A surface that mixes acidic side chains, small hydrophobic patches and exposed backbone poses a problem of matching: a partner must cover the nonpolar parts while compensating the polar ones for the water they lose. The target here, a nuclear transport factor 2 family protein from Alphaproteobacteria, presents such a surface to a helical minibinder of 93 residues. All structures and binding effects described are model predictions, and experiments might show something different.

Target sequence: MQSCKLPARHPQLDPHYRRPGIVNAIDALAIVRQYHEVLNAFDVNLVKPLIAPDATYHSPAIGVLAGREAILQSMSTYFAEYPDQHSFDDSMELVAPQVVRSAWRLAATSRSSGKAFRRAGVEHVTLNDQGQILRVEVSDT

Starting binder sequence: MSEAFRRLLRRFAAAAGSEELARELQRHLQEHVERHGPDFASLLEAAKRFVRERTADRPPAEQLEILLAGVRVVKHFYFEELGLDDGFRELSQ

Modelled complex:
């Protein structure tokens, strides 16, 4: 049907309207990239709206943090101890609907000891239907 | 100045709607390092303050976009233009 190929005055008007809060693959990658960029800005107030109130954070070193407030408190403690922390993602990919896997590396210096610190790991971030972070799972490598 | 750095400054200028603000940010970073030495944490805080003071009147989503564009400029400036840490991933690749 030739009229379906012409650009409209507003592109891609879809009669199957996207429901608010449904995250597609492109949006999920962008959201997690933003989450990582915001962490590197060292501002808990920028992180807070990205985290679902009932989010959980899982790592072998910490176990489980339950709830946004516990996660933000742990971030605040971390930012205070490692004020020069910087990280980057070696890869980031969508591995399931609303689940993004990233492989990352970071470098930092402990404020309290002065010791240099380098880590690498893998992270899985699960988003809820509103595009907020619902679950973070970290594995060390 | 590398092409990757120029591209990040142009993206900051576009986000801020101001080529002048981008030139001021670049000068601010250079002056900070000259005056205070190459400390990443202090440079990042100075840059965030610079951006926040000049964008406080904008909508919150716009403030965030401009701030993150500024953070990308600072990280590239420190780690790639000044060459001060080779463990950081280059944003322009």
């Amino acid at each position: 049907m030739q009229s379906c190929k012409l650009p409209a005055r507003h592109p891609q008007l879809d009669p199957h309207y996207r429901r608010p809060g449904i995250v597609n693959a492109i949006d999920a990658l962008a959201i997690v990239r933003q989450y990582h960029e915001v962490l590197n800005a060292f501002d808990v107030n920028l992180v807070k709206p990205l985290i679902a109130p009932d989010a959980t954070y899982h790592s072998p070193a910490i176990g489980v943090l339950a709830g946004r407030e516990a996660i933000l408190q742990s971030m605040s403690t971390y930012f205070a101890e490692y004020p020069d922390q910087h990280s980057f993602d070696d890869s980031m990919e969508l591995v399931a609907p609303q689940v993004v896997r990233s492989a990352w590396r970071l470098a930092a210096t402990s404020r309290s000891s002065g010791k240099a610190f380098r880590r690498a790991g893998v992270e899985h971030v699960t988003l809820n239907d509103q595009g907020q972070i619902l679950r973070v799972e970290v594995s060390d490598t | 100045m590398s092409e990757a750095f120029r591209r990040l400054l142009r993206r900051f200028a576009a986000a801020a709607g101001s080529e002048e603000l981008a030139r001021e940010l670049q000068r601010h970073l250079q002056e900070h390092v000259e005056r205070h030495g190459p400390d990443f944490a202090s440079l990042l805080e100075a840059a965030k303050r610079f951006v926040r003071e000049r964008t406080a009147d904008r909508p919150p989503a716009e403030q965030l976009e401009i701030l993150l564009a500024g953070v990308r400029v600072v990280k590239h400036f420190y780690f790639e233009e000044l060459g001060l840490d080779d463990g950081f991933r280059e944003l322009s690749q």

At the start, the binder's third helix makes polar contacts with target A41 and D43, its fourth lies across target E37, V38, A41, L46 and H86, and its fifth meets target H86 and F88. Each step makes one or more replacements in the incumbent, the best binder so far.

## Step 1: R89Q

Binder R89, in helix 5, only grazes target F88. With glutamine in its place, predicted affinity is essentially unchanged, and the starting design remains the incumbent. Q89 finds no lasting contact. Elsewhere, binder K75 settles against target F88, and binder F88 trades target H86 for R105. The arginine seems to contribute little.

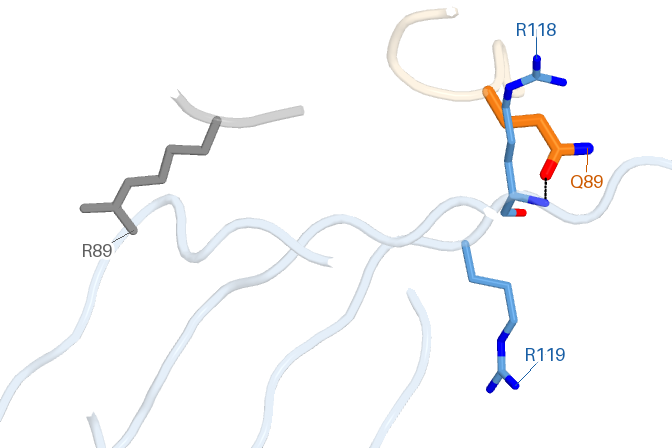
R89Q near target R118 and R119, with the old binder laid onto the new pose; the old side chain is gray, the new one orange and target residues blue. Dashes in these pictures mark polar contacts in a single prediction; the text counts only contacts that most of the models share.

## Step 2: F88R

Arginine replaces binder F88, the helix 5 ring that rests on target strand residues H86 and F88. The variant is expected to bind about as well as the incumbent and is not kept. Its pose is uncertain, so contacts cannot explain why losing the ring is tolerated.

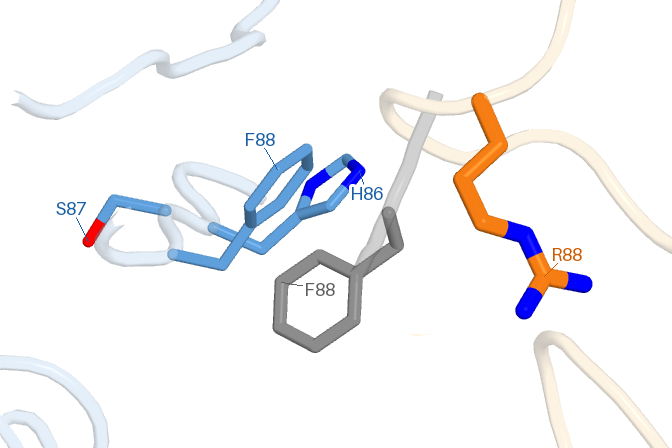
F88R beside target H86, S87 and F88, with the variant laid onto the earlier pose.

## Step 3: K75R and F88W

Binder K75, in helix 4, brushes target N40 and S87 and becomes arginine, while binder F88, lying on target H86 and F88, becomes tryptophan. The result is a large predicted gain, and both replacements enter the incumbent.

R75 lies against target N40 and hydrogen-bonds to the backbone of S87. W88 spreads over target H86, S87, F88, R105 and L106. Arginine offers more hydrogen-bond donors than lysine, and an indole covers more strand surface than a phenyl ring. Either could help, but their contributions cannot be separated.

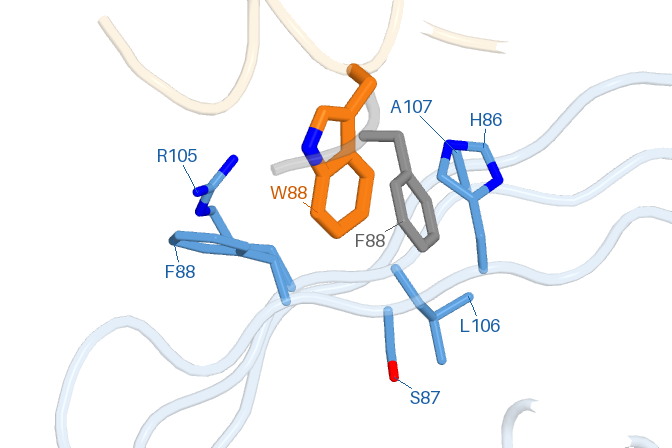
F88W among target H86 to F88 and R105 to A107, with the old binder laid onto the new pose.

## Step 4: L64Y and R75L

Two helix 4 residues change: L64, which touches target L46, becomes tyrosine, and R75, which engages target N40 and the S87 backbone, becomes leucine. Predicted affinity is far lower, and the incumbent stands. No reliable pose emerges. Leucine cannot supply arginine's side-chain hydrogen bond, and tyrosine needs more room than leucine, so either replacement could be responsible.

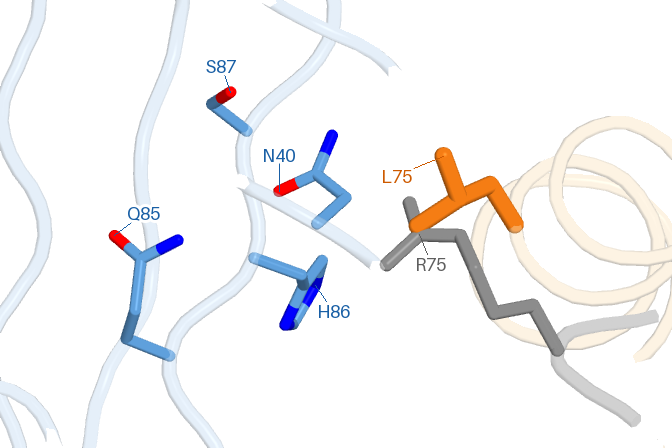
R75L with target N40, Q85, H86 and S87.

## Step 5: R75I and W88Q

Isoleucine replaces binder R75, the partner of target N40 and S87, and glutamine replaces binder W88, which spans the target strands. This variant is expected to be a much weaker binder and is set aside. It cannot be placed with confidence. Removing a hydrogen-bond donor and a broad aromatic face together plausibly undermines this end of the interface, though the share of each is unknown.

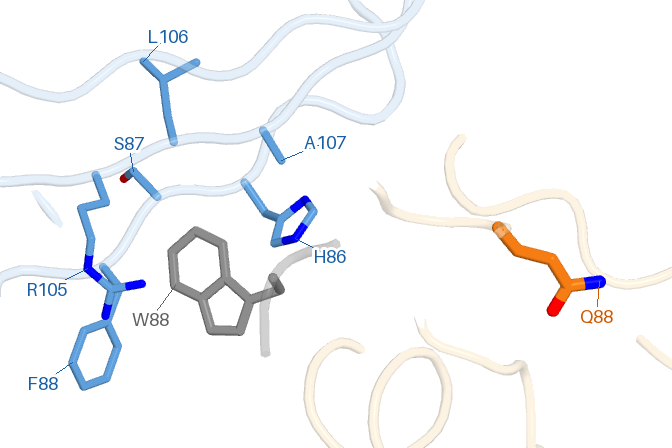
W88Q near target H86 to F88 and R105 to A107, with the variant laid onto the earlier pose.

## Step 6: K48W

Binder K48, in helix 3, hydrogen-bonds to the backbone of target A41. Replacing it with tryptophan brings a large predicted loss, so lysine stays. The variant has no well-defined pose. A rigid, bulky ring probably cannot reach the backbone carbonyl as lysine's flexible arm does.

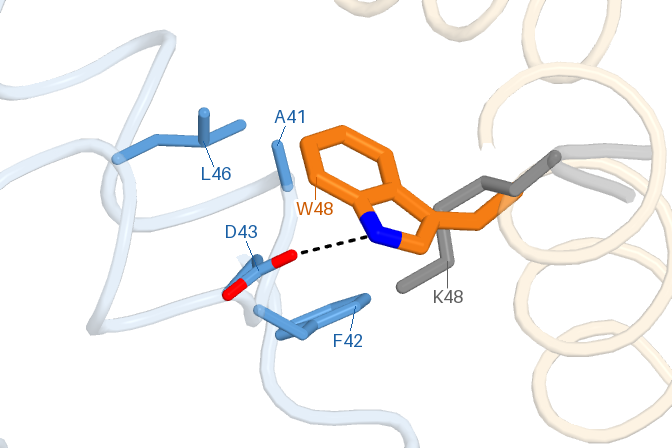
K48W beside target A41, F42, D43 and L46.

## Step 7: L64N

Asparagine takes the place of binder L64, the nonpolar neighbour of target L46. Predicted affinity is lower, and the incumbent is retained. N64 still touches L46, while a distant hydrogen bond from binder S92 to target R105 disappears. An amide is likely a poorer partner for the target's leucine, since it sheds water without gaining a hydrogen bond in return.

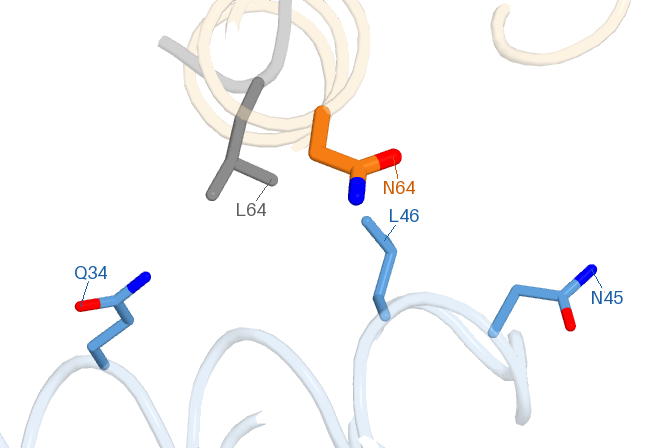
L64N with target Q34, N45 and L46.

## Step 8: F79Y

Binder F79, in helix 4, leans on target H86, and tyrosine adds a hydroxyl to its ring. Predicted affinity holds roughly level, and the replacement is not carried forward.

Y79 keeps the H86 contact and hydrogen-bonds to the backbone of target D84. Binder E90 gains a salt bridge to target R118, but binder W88 leaves target L106 and binder S92 loses its bond to target R105. These changes may simply cancel.

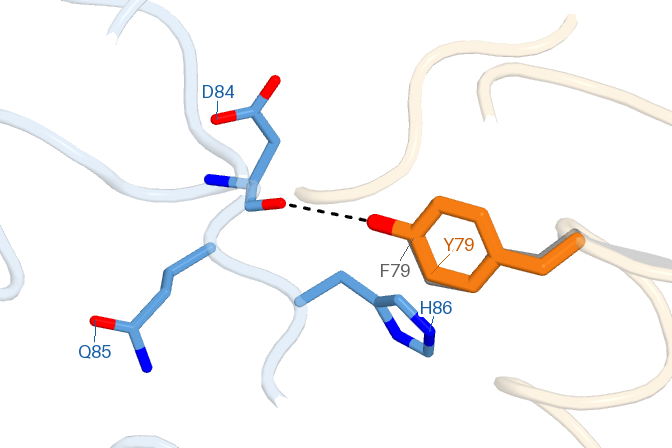
F79Y alongside target D84, Q85 and H86.

## Step 9: K48I

Binder K48, the donor to the backbone of target A41, now becomes isoleucine. A much weaker binder is expected, and the incumbent is unchanged. The pose is unresolved. Since both a compact hydrophobe and a large aromatic fare badly here, loss of lysine's long, charged donor is a likelier explanation than bulk alone.

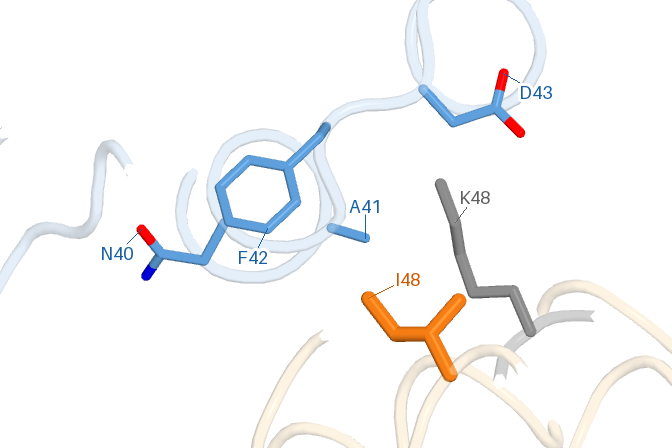
K48I with target N40, A41, F42 and D43.

## Step 10: E45A and L64S

Binder E45, in helix 3, has no persistent target contact and becomes alanine, while binder L64, against target L46, becomes serine. The pair gives a predicted loss and is dropped.

A45 makes no steady contact either. S64 still touches target L46 and adds a hydrogen bond to target D43. That bond may not repay the lost nonpolar surface, which would agree with L64N, although an effect of E45A cannot be excluded.

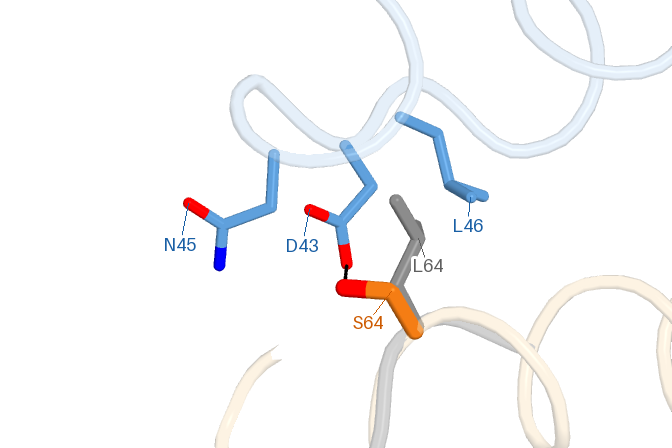
L64S near target D43, N45 and L46, with the old binder laid onto the new pose.

## Step 11: L68R

Binder L68, in helix 4, sits against E37 and V38 on a target helix. With arginine there, predicted affinity is far lower, and leucine is kept. No dependable pose is found. Although target E37 offers an opposite charge, the position probably calls for close nonpolar packing, which a long, strongly hydrated side chain would disturb.

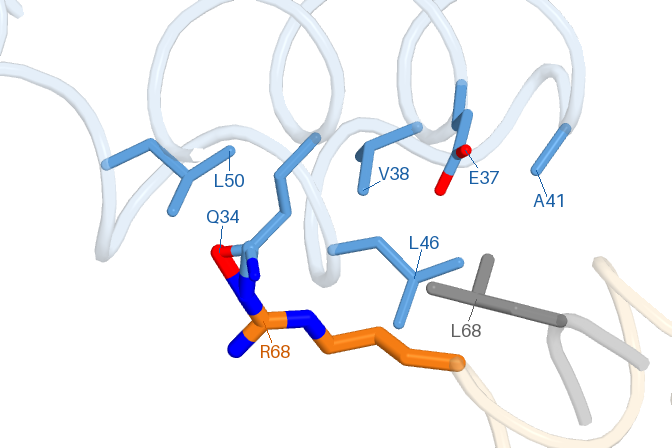
L68R among target Q34, E37, V38, A41, L46 and L50.

## Step 12: A41P

The binder's own A41, in helix 3, touches P83 in a target loop and is replaced by proline. Predicted affinity is higher, and this variant becomes the incumbent.

P41 keeps the P83 contact while helix 5 changes partners: binder E90 forms a salt bridge with target R118, binder L91 meets target L106 and A107, and binder W88 releases target S87, R105 and L106. Proline's ring may fit the loop snugly and stiffen the binder's backbone, though the distant changes leave the cause uncertain.

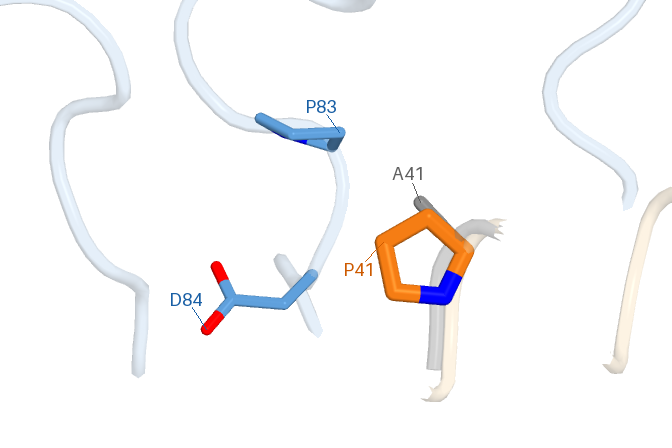
Binder A41P next to target P83 and D84.

## Step 13: P41K

Lysine replaces binder P41, which rests on target P83. The predicted loss is large, so proline remains. K41 still touches P83, binder D85 gains a hydrogen bond to target H86, and binder V71 parts from target N40. These contacts hardly account for the size of the loss. Since alanine also serves here, the site may prefer a compact, uncharged residue.

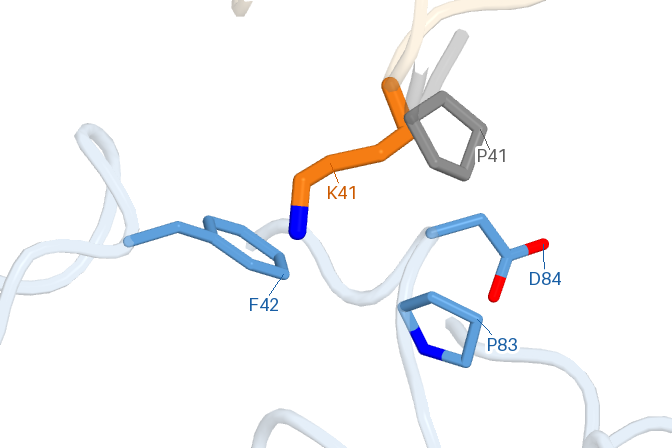
P41K with target F42, P83 and D84.

## Step 14: L64Y

Tyrosine replaces binder L64 at its contact with target L46, this time alone. The variant is expected to be a far weaker binder and is not adopted.

Y64 hydrogen-bonds to target Q34 and the L46 backbone and lies against target L46 and P49, but the pose shifts. Binder L44, L68 and F79 pick up target A41, Q34 and F88 respectively, while binder L68 loses target E37 and V38 and binder V71 loses target N40. The larger ring seems to win local contacts at the expense of the wider fit. The loss in step 4 therefore need not have come from R75L.

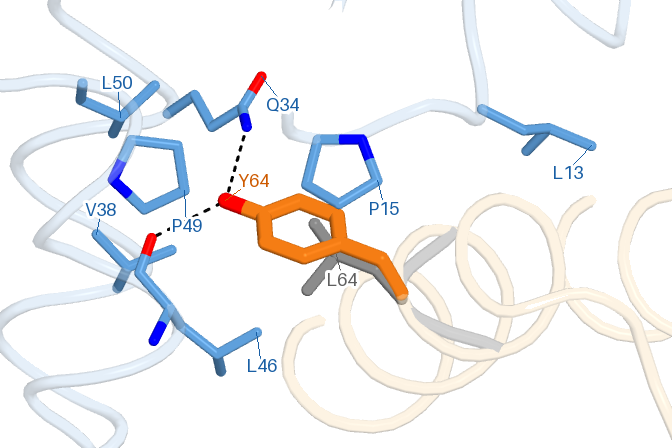
L64Y near target Q34, V38, L46, P49 and L50, with the old binder laid onto the new pose.

## Step 15: L67T and W88Q

Binder L67, in helix 4, skims target L46 and becomes threonine, and binder W88, resting on target H86, becomes glutamine. Predicted affinity falls sharply, leaving the incumbent in place.

T67 remains at the fringe of L46, and Q88 has no stable partner. The salt bridge from binder R52 to target D43 is lost, as is the bond from binder R75 to the target S87 backbone. Removal of the indole is a plausible cause, but W88Q is not isolated, and threonine may also destabilize its helix.

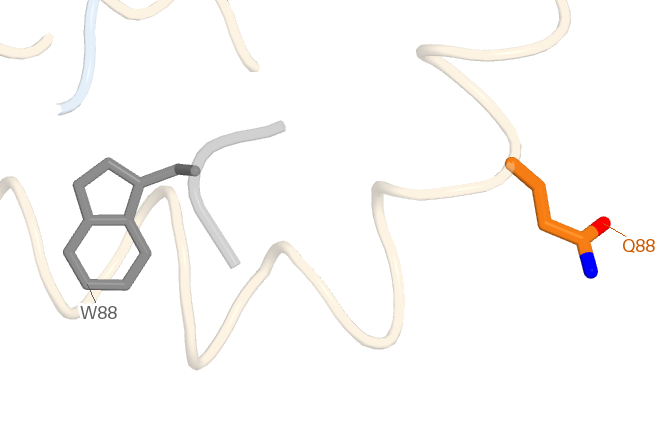
W88Q with the old binder laid onto the new pose and no target residue close enough to draw.

## Step 16: L68V

Valine shortens binder L68, which covers target E37 and V38. A large predicted loss follows, and leucine stays. V68 reaches E37 but no longer V38, while binder W88 regains target S87. Together with L68R, this suggests that the position needs both nonpolar character and enough length to reach V38.

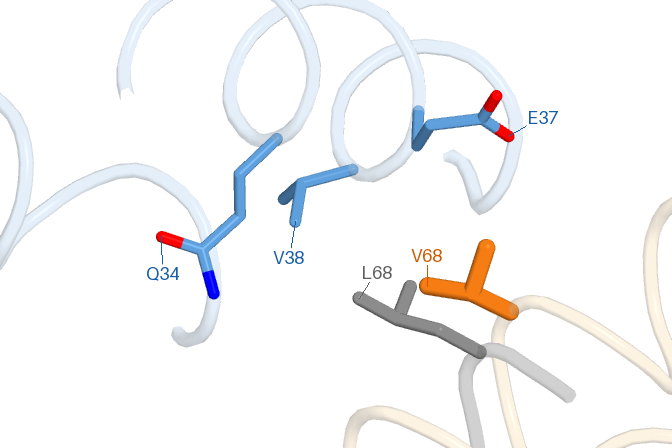
L68V facing target Q34, E37 and V38.

## Step 17: D85N

Binder D85, in the loop between helices 4 and 5, has no regular target partner and becomes asparagine. This design is expected to be a stronger binder and takes over as incumbent.

N85 hydrogen-bonds to target D84. Binder R75 exchanges its bond to the target S87 backbone for bonds to the backbones of target N40 and Q85, and binder W88 touches S87. The amide probably relieves repulsion between neighbouring carboxylates while supplying a donor of nearly the same size.

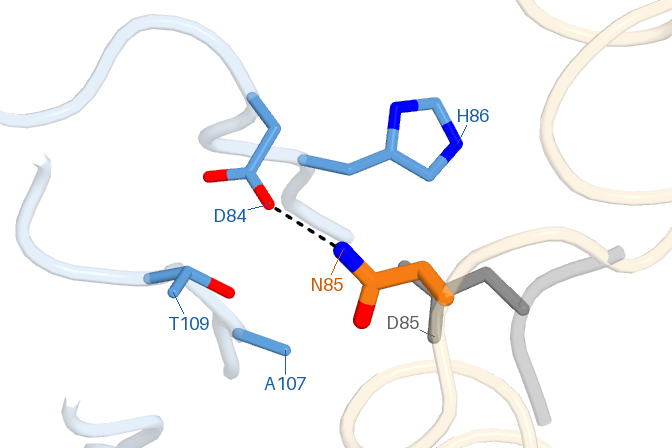
D85N with target D84, H86, A107 and T109.

## What the target asks of a binder

The best design carries A41P, K75R, D85N and F88W. Its predicted affinity is far higher than that of the start, and its interface is modelled with confidence.

Final binder sequence: MSEAFRRLLRRFAAAAGSEELARELQRHLQEHVERHGPDFPSLLEAAKRFVRERTADRPPAEQLEILLAGVRVVRHFYFEELGLNDGWRELSQ

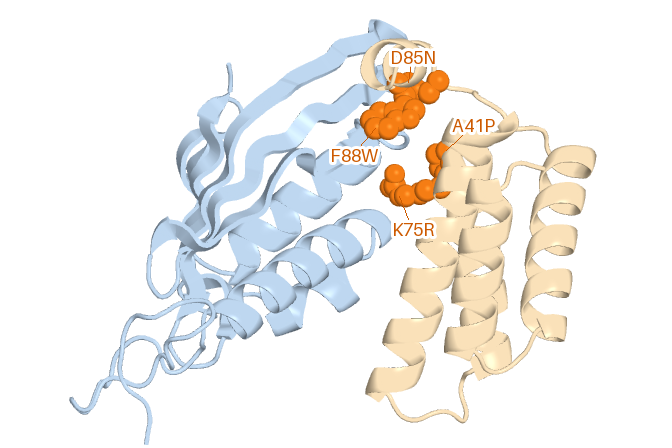
The whole final complex, with the target pale blue, the binder pale orange and side chains that differ from the start as orange spheres.

Along the target's helices, the predictions favor closely fitted hydrocarbon: binder L64 on target L46 and binder L68 on target E37 and V38. Beside these they favor lysine at binder position 48, donating to the target A41 backbone. Binder R52 and R72 pair with target D43 and E37, and binder V71 covers target N40 and A41, although no replacement tests these three.

At the target's loop and strands, the predictions favor a compact proline at binder position 41 against target P83, and a neutral donor at binder position 85 facing target D84. They also favor binder R75 and W88 as a pair, the arginine bonding to target N40, Q85 and H86 and the tryptophan covering target H86, S87, F88 and A107.

In the binder, they disfavor hydrophobic substitutes for K48, small polar or bulky aromatic residues at 64, a charged or shortened side chain at 68, and lysine at 41. An added hydrogen bond is no assurance of a predicted gain, particularly when it comes at the cost of the nonpolar fit.